The starting design is a 94-residue minibinder that rests two helices against a mostly loop-built surface of its target, an MBG domain-containing protein from a Gemmatimonadota bacterium.

Target sequence: MTVWALIGAACFDPTAASQSGTLTLGGTSADQLAFTVQPHRAVARQIITPAVQVTALDPLGNTDVSFTGQVTVSLGTNPGGGFLGGTLTVGAVNGVASFGDLTVSSAGTGYTLVASAPASGAKSATSNAFDITSP

Starting design: SYEEMERYLQQMEESFNRQAAEAPPERYADFIEFFADVIRRAGRRFGDPEAGERFARYFEEEFERARRRGGDIDMAAVFRRAFERYLRWVRRRQ

Predicted complex (target, then binder):
Amino acid sequence: MTVWALIGAACFDPTAASQSGTLTLGGTSADQLAFTVQPHRAVARQIITPAVQVTALDPLGNTDVSFTGQVTVSLGTNPGGGFLGGTLTVGAVNGVASFGDLTVSSAGTGYTLVASAPASGAKSATSNAFDITSP
Amino acid sequence: SYEEMERYLQQMEESFNRQAAEAPPERYADFIEFFADVIRRAGRRFGDPEAGERFARYFEEEFERARRRGGDIDMAAVFRRAFERYLRWVRRRQ
Repeated sequence: MTVWALIGAACFDPTAASQSGTLTLGGTSADQLAFTVQPHRAVARQIITPAVQVTALDPLGNTDVSFTGQVTVSLGTNPGGGFLGGTLTVGAVNGVASFGDLTVSSAGTGYTLVASAPASGAKSATSNAFDITSP
Repeated sequence: SYEEMERYLQQMEESFNRQAAEAPPERYADFIEFFADVIRRAGRRFGDPEAGERFARYFEEEFERARRRGGDIDMAAVFRRAFERYLRWVRRRQ
């Protein structure tokens, strides 16, 4: 065991040390997004319920309760050739963005949503697959 | 309110343009019908059904004008022209 290995890994990299447990000021940066309420099966052109929720996470995977940035959802996998309607960009409250009026135009199996927050630097997230049934 | 509706339409423009760019032209009529319905519902939800109806009608009219010209339809221009007409209508009511 050498003192150099301990110094090189922890003591002489001030950016690494200063980044341990680092939180962003202002609440507009985050590390990652996650779908914490997934999109459920719904009927085409009807609102998806319960409201989809996307949560901003810190590097440890905990909710970043300081995050208030904007989160945007879009269609990922689009098996029915559908269109996504509703309020697609929502500001987070205590790290959580809630999408309560989403609709998909067309039936199909295996749709996904993609959540992004491009101004935040957060990694995007893809939802679980969900199905849209015919009215 | 008109302010809520305007903010909603501003957000929708980016989403509409992105989705239109990926849609094949034969789906444009269905696309317009879907978004017109979404906009009408938003107007009702924001407590101003006349605003939702007005934008939706401008939106449908601008699409029909673009379709009648023939050739490739510029869907982003359809939305933008409808929005500009809508904003003029809102200002006249204030």

All structures and outcomes described here are model predictions, and none comes from an experiment.

On the binder's first helix, Tyr8 lies against target Thr87, and Gln19 hydrogen-bonds to the backbone of target Leu84. On the second, Arg27 and Phe31 meet target Phe83, while Phe34 settles among target Arg45, Phe83, Leu84, Gly85, Thr103 and Ser105. Binder Arg27 and Arg41 hydrogen-bond to the target backbone at Gly81 and Arg45, respectively, and the binder's own Arg45 forms a salt bridge with target Asp101. Each variant is made from the running best, which is initially this design.

Q: My colleague expects the Q11P variant to bind more poorly than the running best. Do the predictions agree?

A: Yes, Q11P is predicted to bind more poorly and is set aside. Binder Gln11, in the first helix, only grazes target Thr87, Leu88 and Thr89, and proline keeps no consistent contact. Proline lacks a backbone amide hydrogen and may disturb the helix, a cost that a new contact between binder Gln19 and target Phe83 apparently cannot repay.

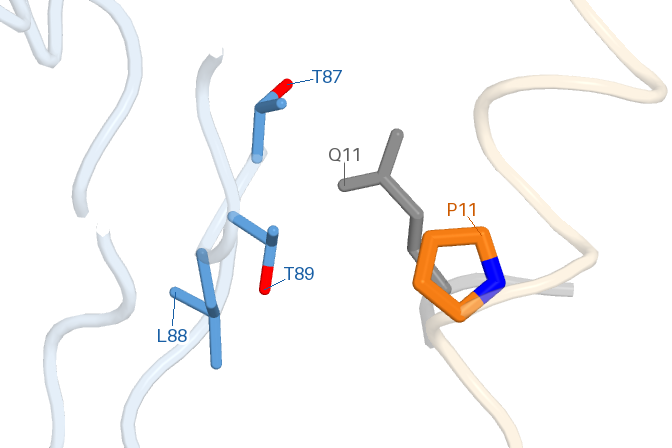
Q11P near target Thr87, Leu88 and Thr89, with the old side chain in gray, the new one in orange and target residues in blue. These views use one predicted model apiece and draw its polar contacts as dashes; a bond that most other predictions lack is treated as absent in the text.

Q: Does the F31S variant bind less well than the running best?

A: Yes, far less well in the prediction. Binder Phe31 leans on target Phe83 from the second helix, and with serine there the binder cannot be placed reliably. A small polar side chain probably leaves too little hydrophobic surface against the target's ring.

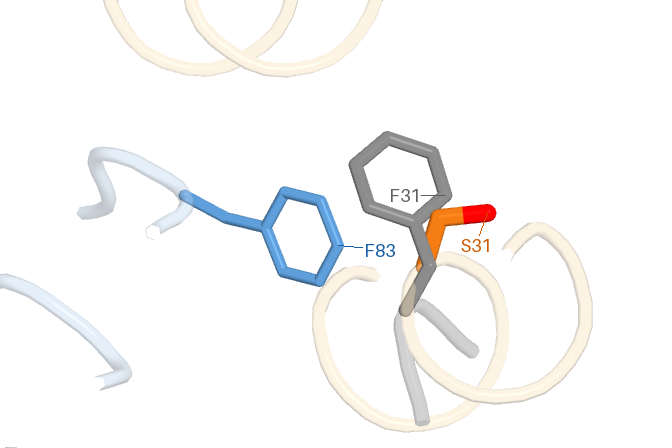
F31S beside target Phe83, with the variant laid onto the earlier design's pose.

Q: What impact do F31W, F34W and F35H together have on binding strength?

A: Predicted binding strength falls sharply. Binder Phe31 and Phe34 both meet target Phe83, and binder Phe35 brushes target Phe83 and Leu84. The variant has no dependable pose. Two bulky tryptophans may crowd this patch, and histidine adds polarity, but their effects cannot be separated.

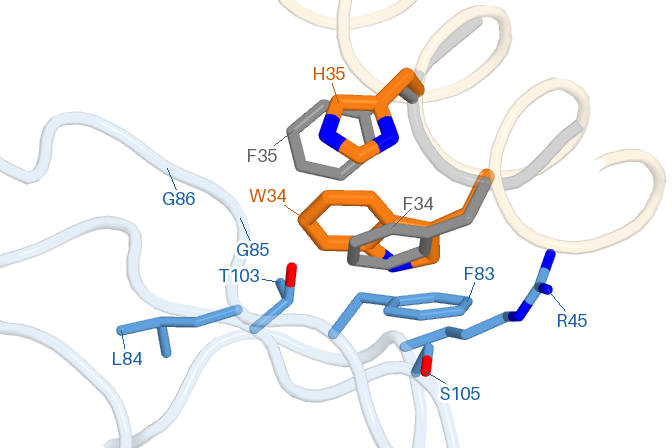
F34W and F35H overlaid on the earlier pose, near target Arg45, Phe83, Leu84, Thr103 and Ser105.

Q: Is the variant with Q11N, R27K and D30E worth synthesizing if my goal is tighter binding?

A: Likely so. It is predicted to bind better and becomes the running best, carrying all three edits forward. Binder Asn11 hydrogen-bonds to the backbone of target Thr89, which the longer glutamine hardly touches. Lys27 preserves arginine's contacts with target Gly81 and Phe83. Where Asp30 only skims target Arg45 and Phe83, the longer Glu30 rests on that ring and hydrogen-bonds to target Ser106.

Elsewhere, binder Glu33 gains a salt bridge with target Arg45, and binder Phe34 reaches target Val104. Better-matched side-chain lengths may explain the gain, though no single edit can take the credit.

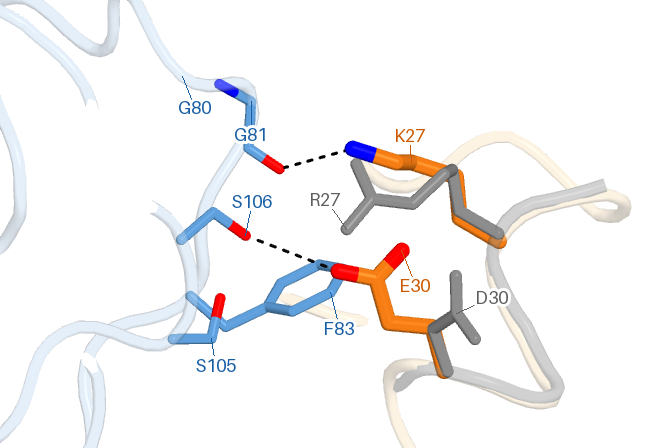
R27K and D30E with target Gly80, Gly81, Phe83, Ser105 and Ser106.

Q: Does K27Y help or hurt?

A: It hurts predicted binding. Binder Lys27 hydrogen-bonds to the backbone of target Gly81 and lies along target Phe83, whereas tyrosine loses the bond and scarcely meets the ring. Binder Glu30 also leaves that ring, gaining a salt bridge with target Arg45. A flexible chain tipped with a hydrogen-bond donor seems better suited here.

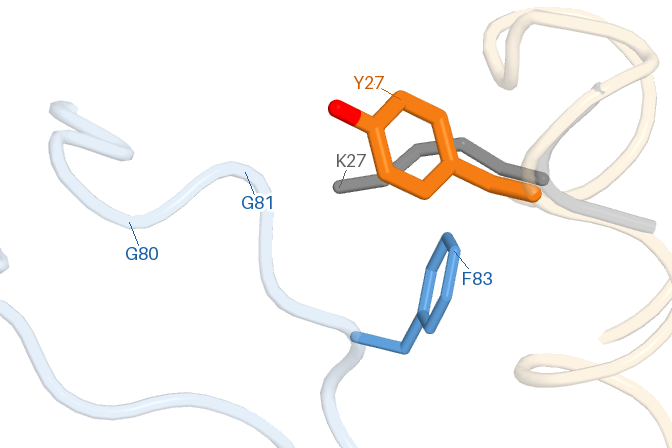
K27Y with target Gly80, Gly81 and Phe83.

Q: Is it true, as my colleague thinks, that E33Y weakens binding relative to the running best?

A: Yes, the modelled binding is weaker. Binder Glu33, in the second helix, pairs with the positively charged target Arg45, while neutral tyrosine finds no lasting contact. Binder Arg41 also loses its hydrogen bond to that residue's backbone, suggesting that the salt bridge helps steady its surroundings.

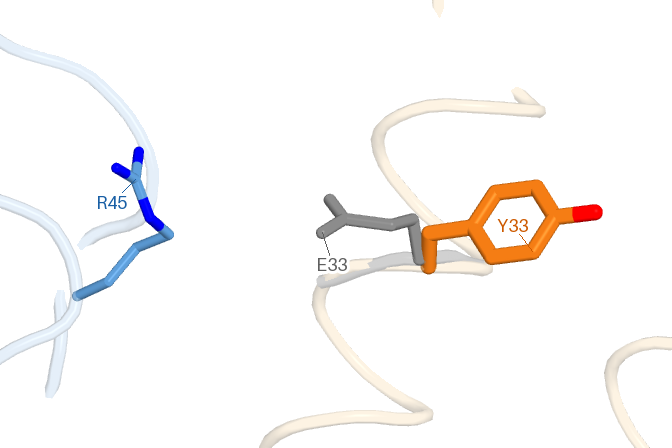
E33Y beside target Arg45.

Q: Does the variant with Y8F, E33Y and R41Y bind less well than the running best?

A: Yes, it is predicted to bind much less well. Binder position 8 has only a glancing contact before and after. Tyr33 again forfeits the salt bridge to target Arg45, and Tyr41 exchanges a hydrogen bond to that residue's backbone for contact with target Ile47. The drop exceeds that of E33Y alone, so one or both added edits probably contribute.

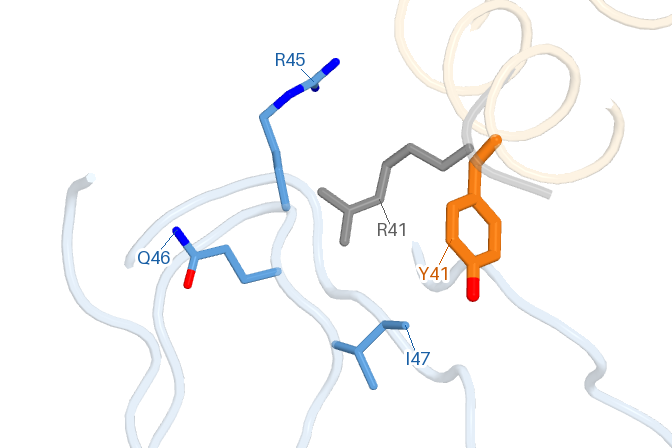
R41Y with target Arg45, Gln46 and Ile47.

Q: How do N11Q, F34L and R41W together affect binding strength?

A: Computed binding strength decreases greatly, and no trustworthy pose emerges. The edits replace binder Asn11 and Arg41, which bond to the target backbone at Thr89 and Arg45, along with the central Phe34. Leucine may cover the ring's broad patch poorly, though any of the edits could contribute.

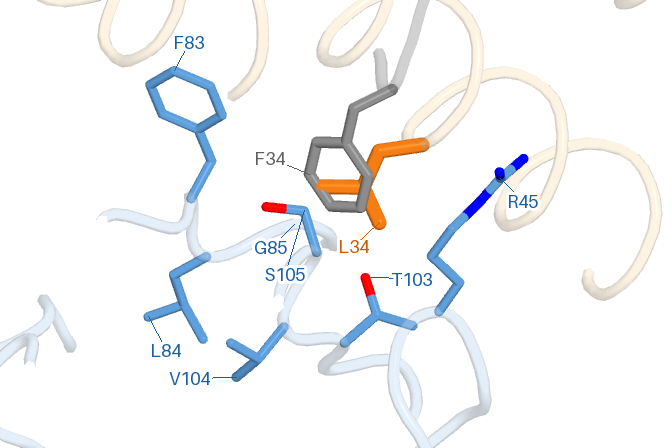
F34L among target Arg45, Phe83, Leu84, Gly85, Thr103, Val104 and Ser105.

Q: Is the E30L variant worth making for tighter binding?

A: No, it is expected to bind worse. Leucine at binder position 30 keeps the contact with target Phe83 but cannot form glutamate's hydrogen bond to target Ser106. This edge of the hydrophobic patch appears to prefer a side chain with a polar tip.

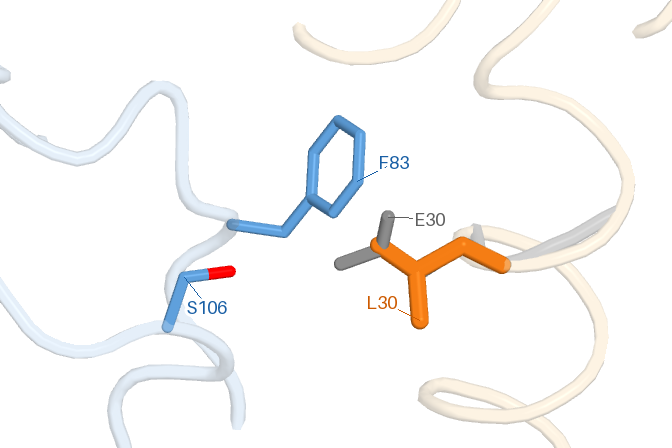
E30L with target Phe83 and Ser106, the old binder laid onto the new pose.

Q: Does combining N11Q, S15K and F34Q help or hurt?

A: It hurts badly in the prediction, leaving the binder's placement uncertain. In the running best, Asn11 bonds to target Thr89, Ser15 sits against target Leu88, and Phe34 spans the patch around target Phe83 and Thr103. Polar glutamine may be a poor substitute for that ring, and lysine may be too long at 15, but neither edit is tested alone.

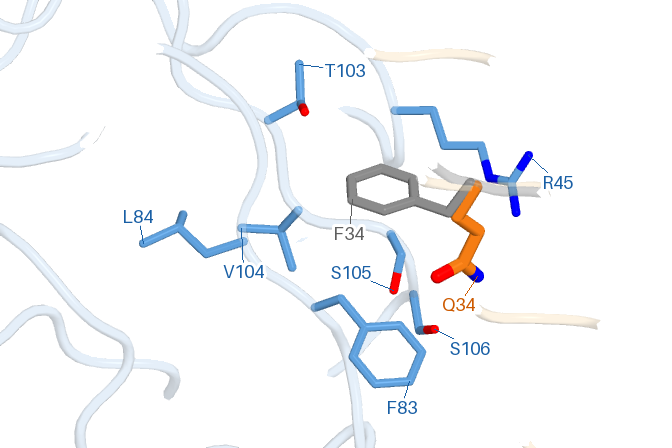
F34Q superimposed on the earlier pose, near target Arg45, Phe83, Leu84, Thr103 and Ser105.

Q: My colleague suspects that Q19H, K27M and F31M together weaken binding. What is your opinion?

A: The prediction supports your colleague, by a wide margin. Binder His19 retains the hydrogen bond to the backbone of target Leu84 but lies against target Phe83 instead. Both methionines still touch Phe83, though Met27 loses the bond to target Gly81.

Binder Tyr8 gains contact with target Gly86 and Thr87, and binder Phe35 with target Phe83. Meanwhile, binder Ala23 parts from target Phe83, and binder Phe34 from target Thr103. The lost hydrogen bond may matter, but these mixed changes do not fully explain so large a drop.

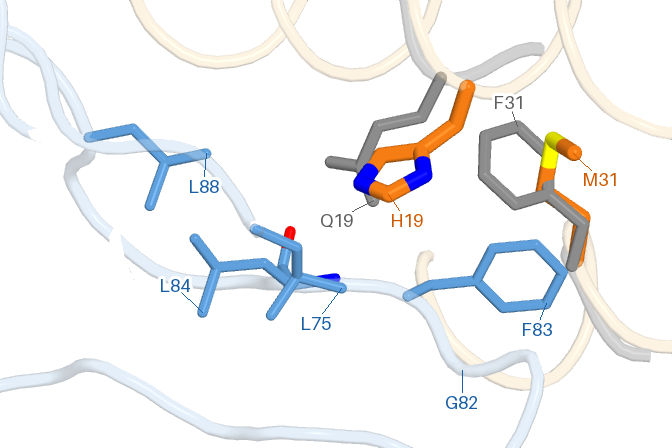
Q19H and F31M with target Leu75, Gly82, Phe83, Leu84 and Leu88.

Q: Does the variant with E30Q, F31N and F34I bind less well than the running best?

A: Yes, its modelled binding is far weaker, with no clear docking position. Binder Glu30, Phe31 and Phe34 all press on target Phe83. Trading both binder rings for smaller side chains, one of them polar, plausibly dismantles this cluster, and the effect of removing glutamate's charge is unknown.

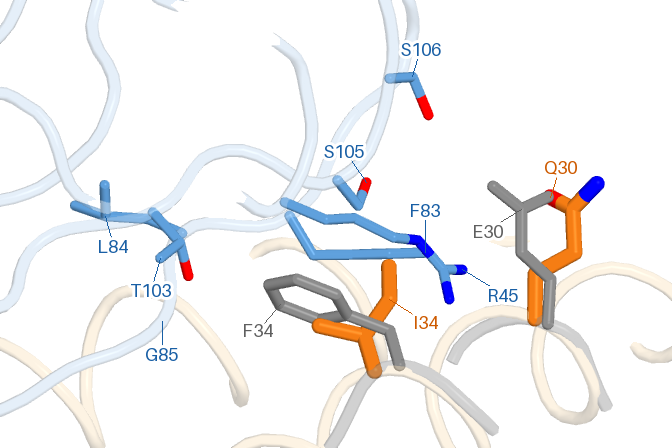
F34I and E30Q laid onto the earlier pose, near target Arg45, Phe83, Thr103, Ser105 and Ser106.

Q: What do Q19V, F34W and V38S together do to binding strength?

A: They lower it steeply in the prediction, and the pose is unresolved. Valine cannot reproduce binder Gln19's side-chain hydrogen bond to target Leu84, and tryptophan may overfill the space that Phe34 occupies. Binder Val38 only brushes target Gly85, Gly86 and Thr103, although serine there could affect the binder's own packing.

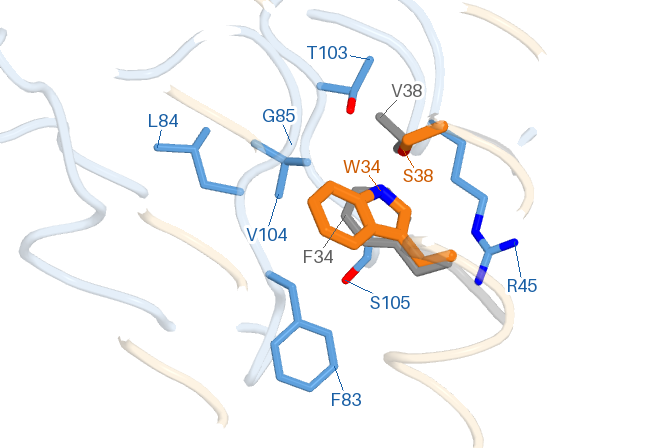
F34W and V38S overlaid on the earlier pose, near target Arg45, Phe83, Leu84, Gly85 and Thr103.

Q: If I want tighter binding, is the variant with E33W, F34Y and F35V worth synthesizing?

A: No, it is predicted to bind far worse and finds no convincing position on the target. Tryptophan removes the charge that pairs binder Glu33 with target Arg45. Tyrosine adds a hydroxyl to the closely surrounded ring at 34, and valine shrinks a residue that lightly touches target Phe83 and Leu84. Each is a possible cause.

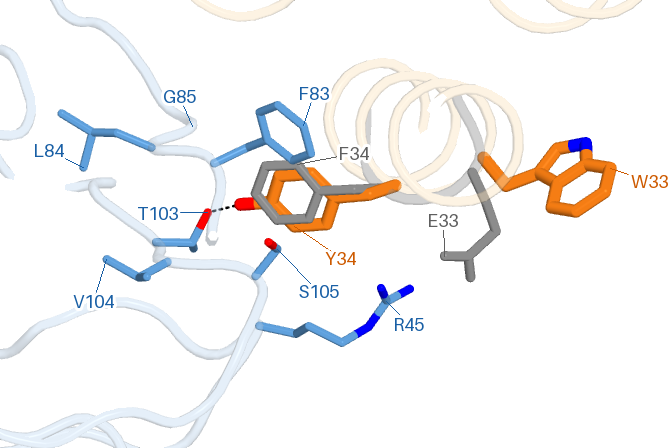
F34Y and E33W with target Arg45, Phe83, Leu84, Gly85, Thr103, Val104 and Ser105.

Q: Does S15N help or hurt?

A: It hurts computed binding. Asparagine still meets target Leu88 from the first helix, as serine does, but the binder shifts. Binder Leu9, Asn11 and Asp48 pick up contacts with target Ile7, Thr89 and Thr2, respectively. Binder Lys27 slips off target Phe83, and binder Phe34 off target Thr103 and Val104. The larger side chain seems to buy peripheral contacts at the expense of central ones.

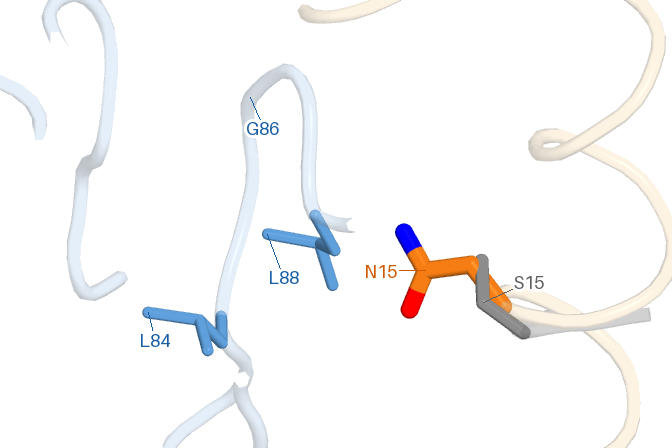
S15N with target Leu84, Gly86 and Leu88, the old binder laid onto the new pose.

Q: Is it true, as my colleague believes, that the F31I variant binds more poorly than the running best?

A: No, F31I is predicted to bind more strongly and is kept in the new running best. Binder Ile31 rests on target Phe83, just as phenylalanine does, so the contacts alone do not explain the gain. Taken with F31S, the result suggests that this position needs hydrophobic bulk, and that a compact branched side chain may fit better than a ring.

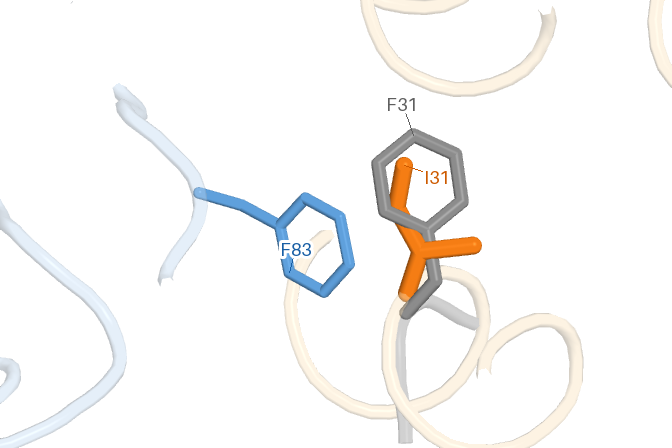
F31I beside target Phe83.

The best design overall carries Q11N, R27K, D30E and F31I. It is predicted to bind far better than the starting design, and its interface is modelled with confidence.

Final design: SYEEMERYLQNMEESFNRQAAEAPPEKYAEIIEFFADVIRRAGRRFGDPEAGERFARYFEEEFERARRRGGDIDMAAVFRRAFERYLRWVRRRQ

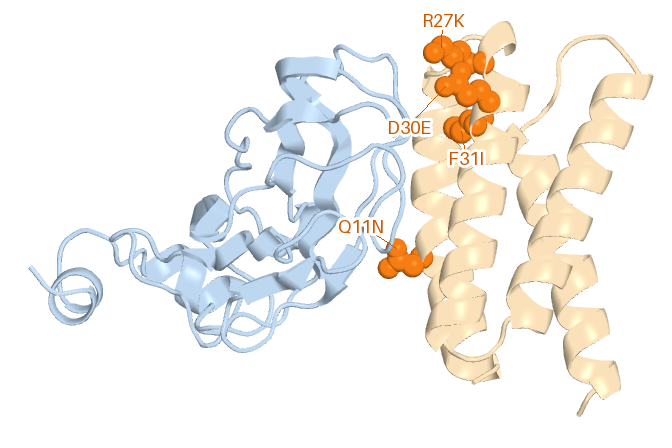
The whole final complex, with the target in pale blue, the binder in pale orange and the side chains changed by Q11N, R27K, D30E and F31I as orange spheres.

The predictions favor a binder that surrounds target Phe83, here with Gln19, Ala23, Lys27, Glu30, Ile31 and Phe34. Isoleucine is the best residue tried at binder position 31. Phenylalanine at 34 has the broadest footprint, and every variant replacing it fares far worse, although all of those carry other edits too. At 30, glutamate is preferred to leucine, even though its bond to target Ser106 is not seen in the final design.

Around this center, the predictions favor hydrogen bonds to the target backbone: binder Asn11 to target Leu88 and Thr89, binder Gln19 to target Leu84, and binder Lys27 to target Gly81. They also favor a small residue at binder position 15 and complementary charges, with binder Glu33 facing target Arg45 and binder Arg45 facing target Asp101. On the binder, they argue against proline at 11, asparagine at 15, tyrosine at 27 or 33, and a small polar side chain at 31.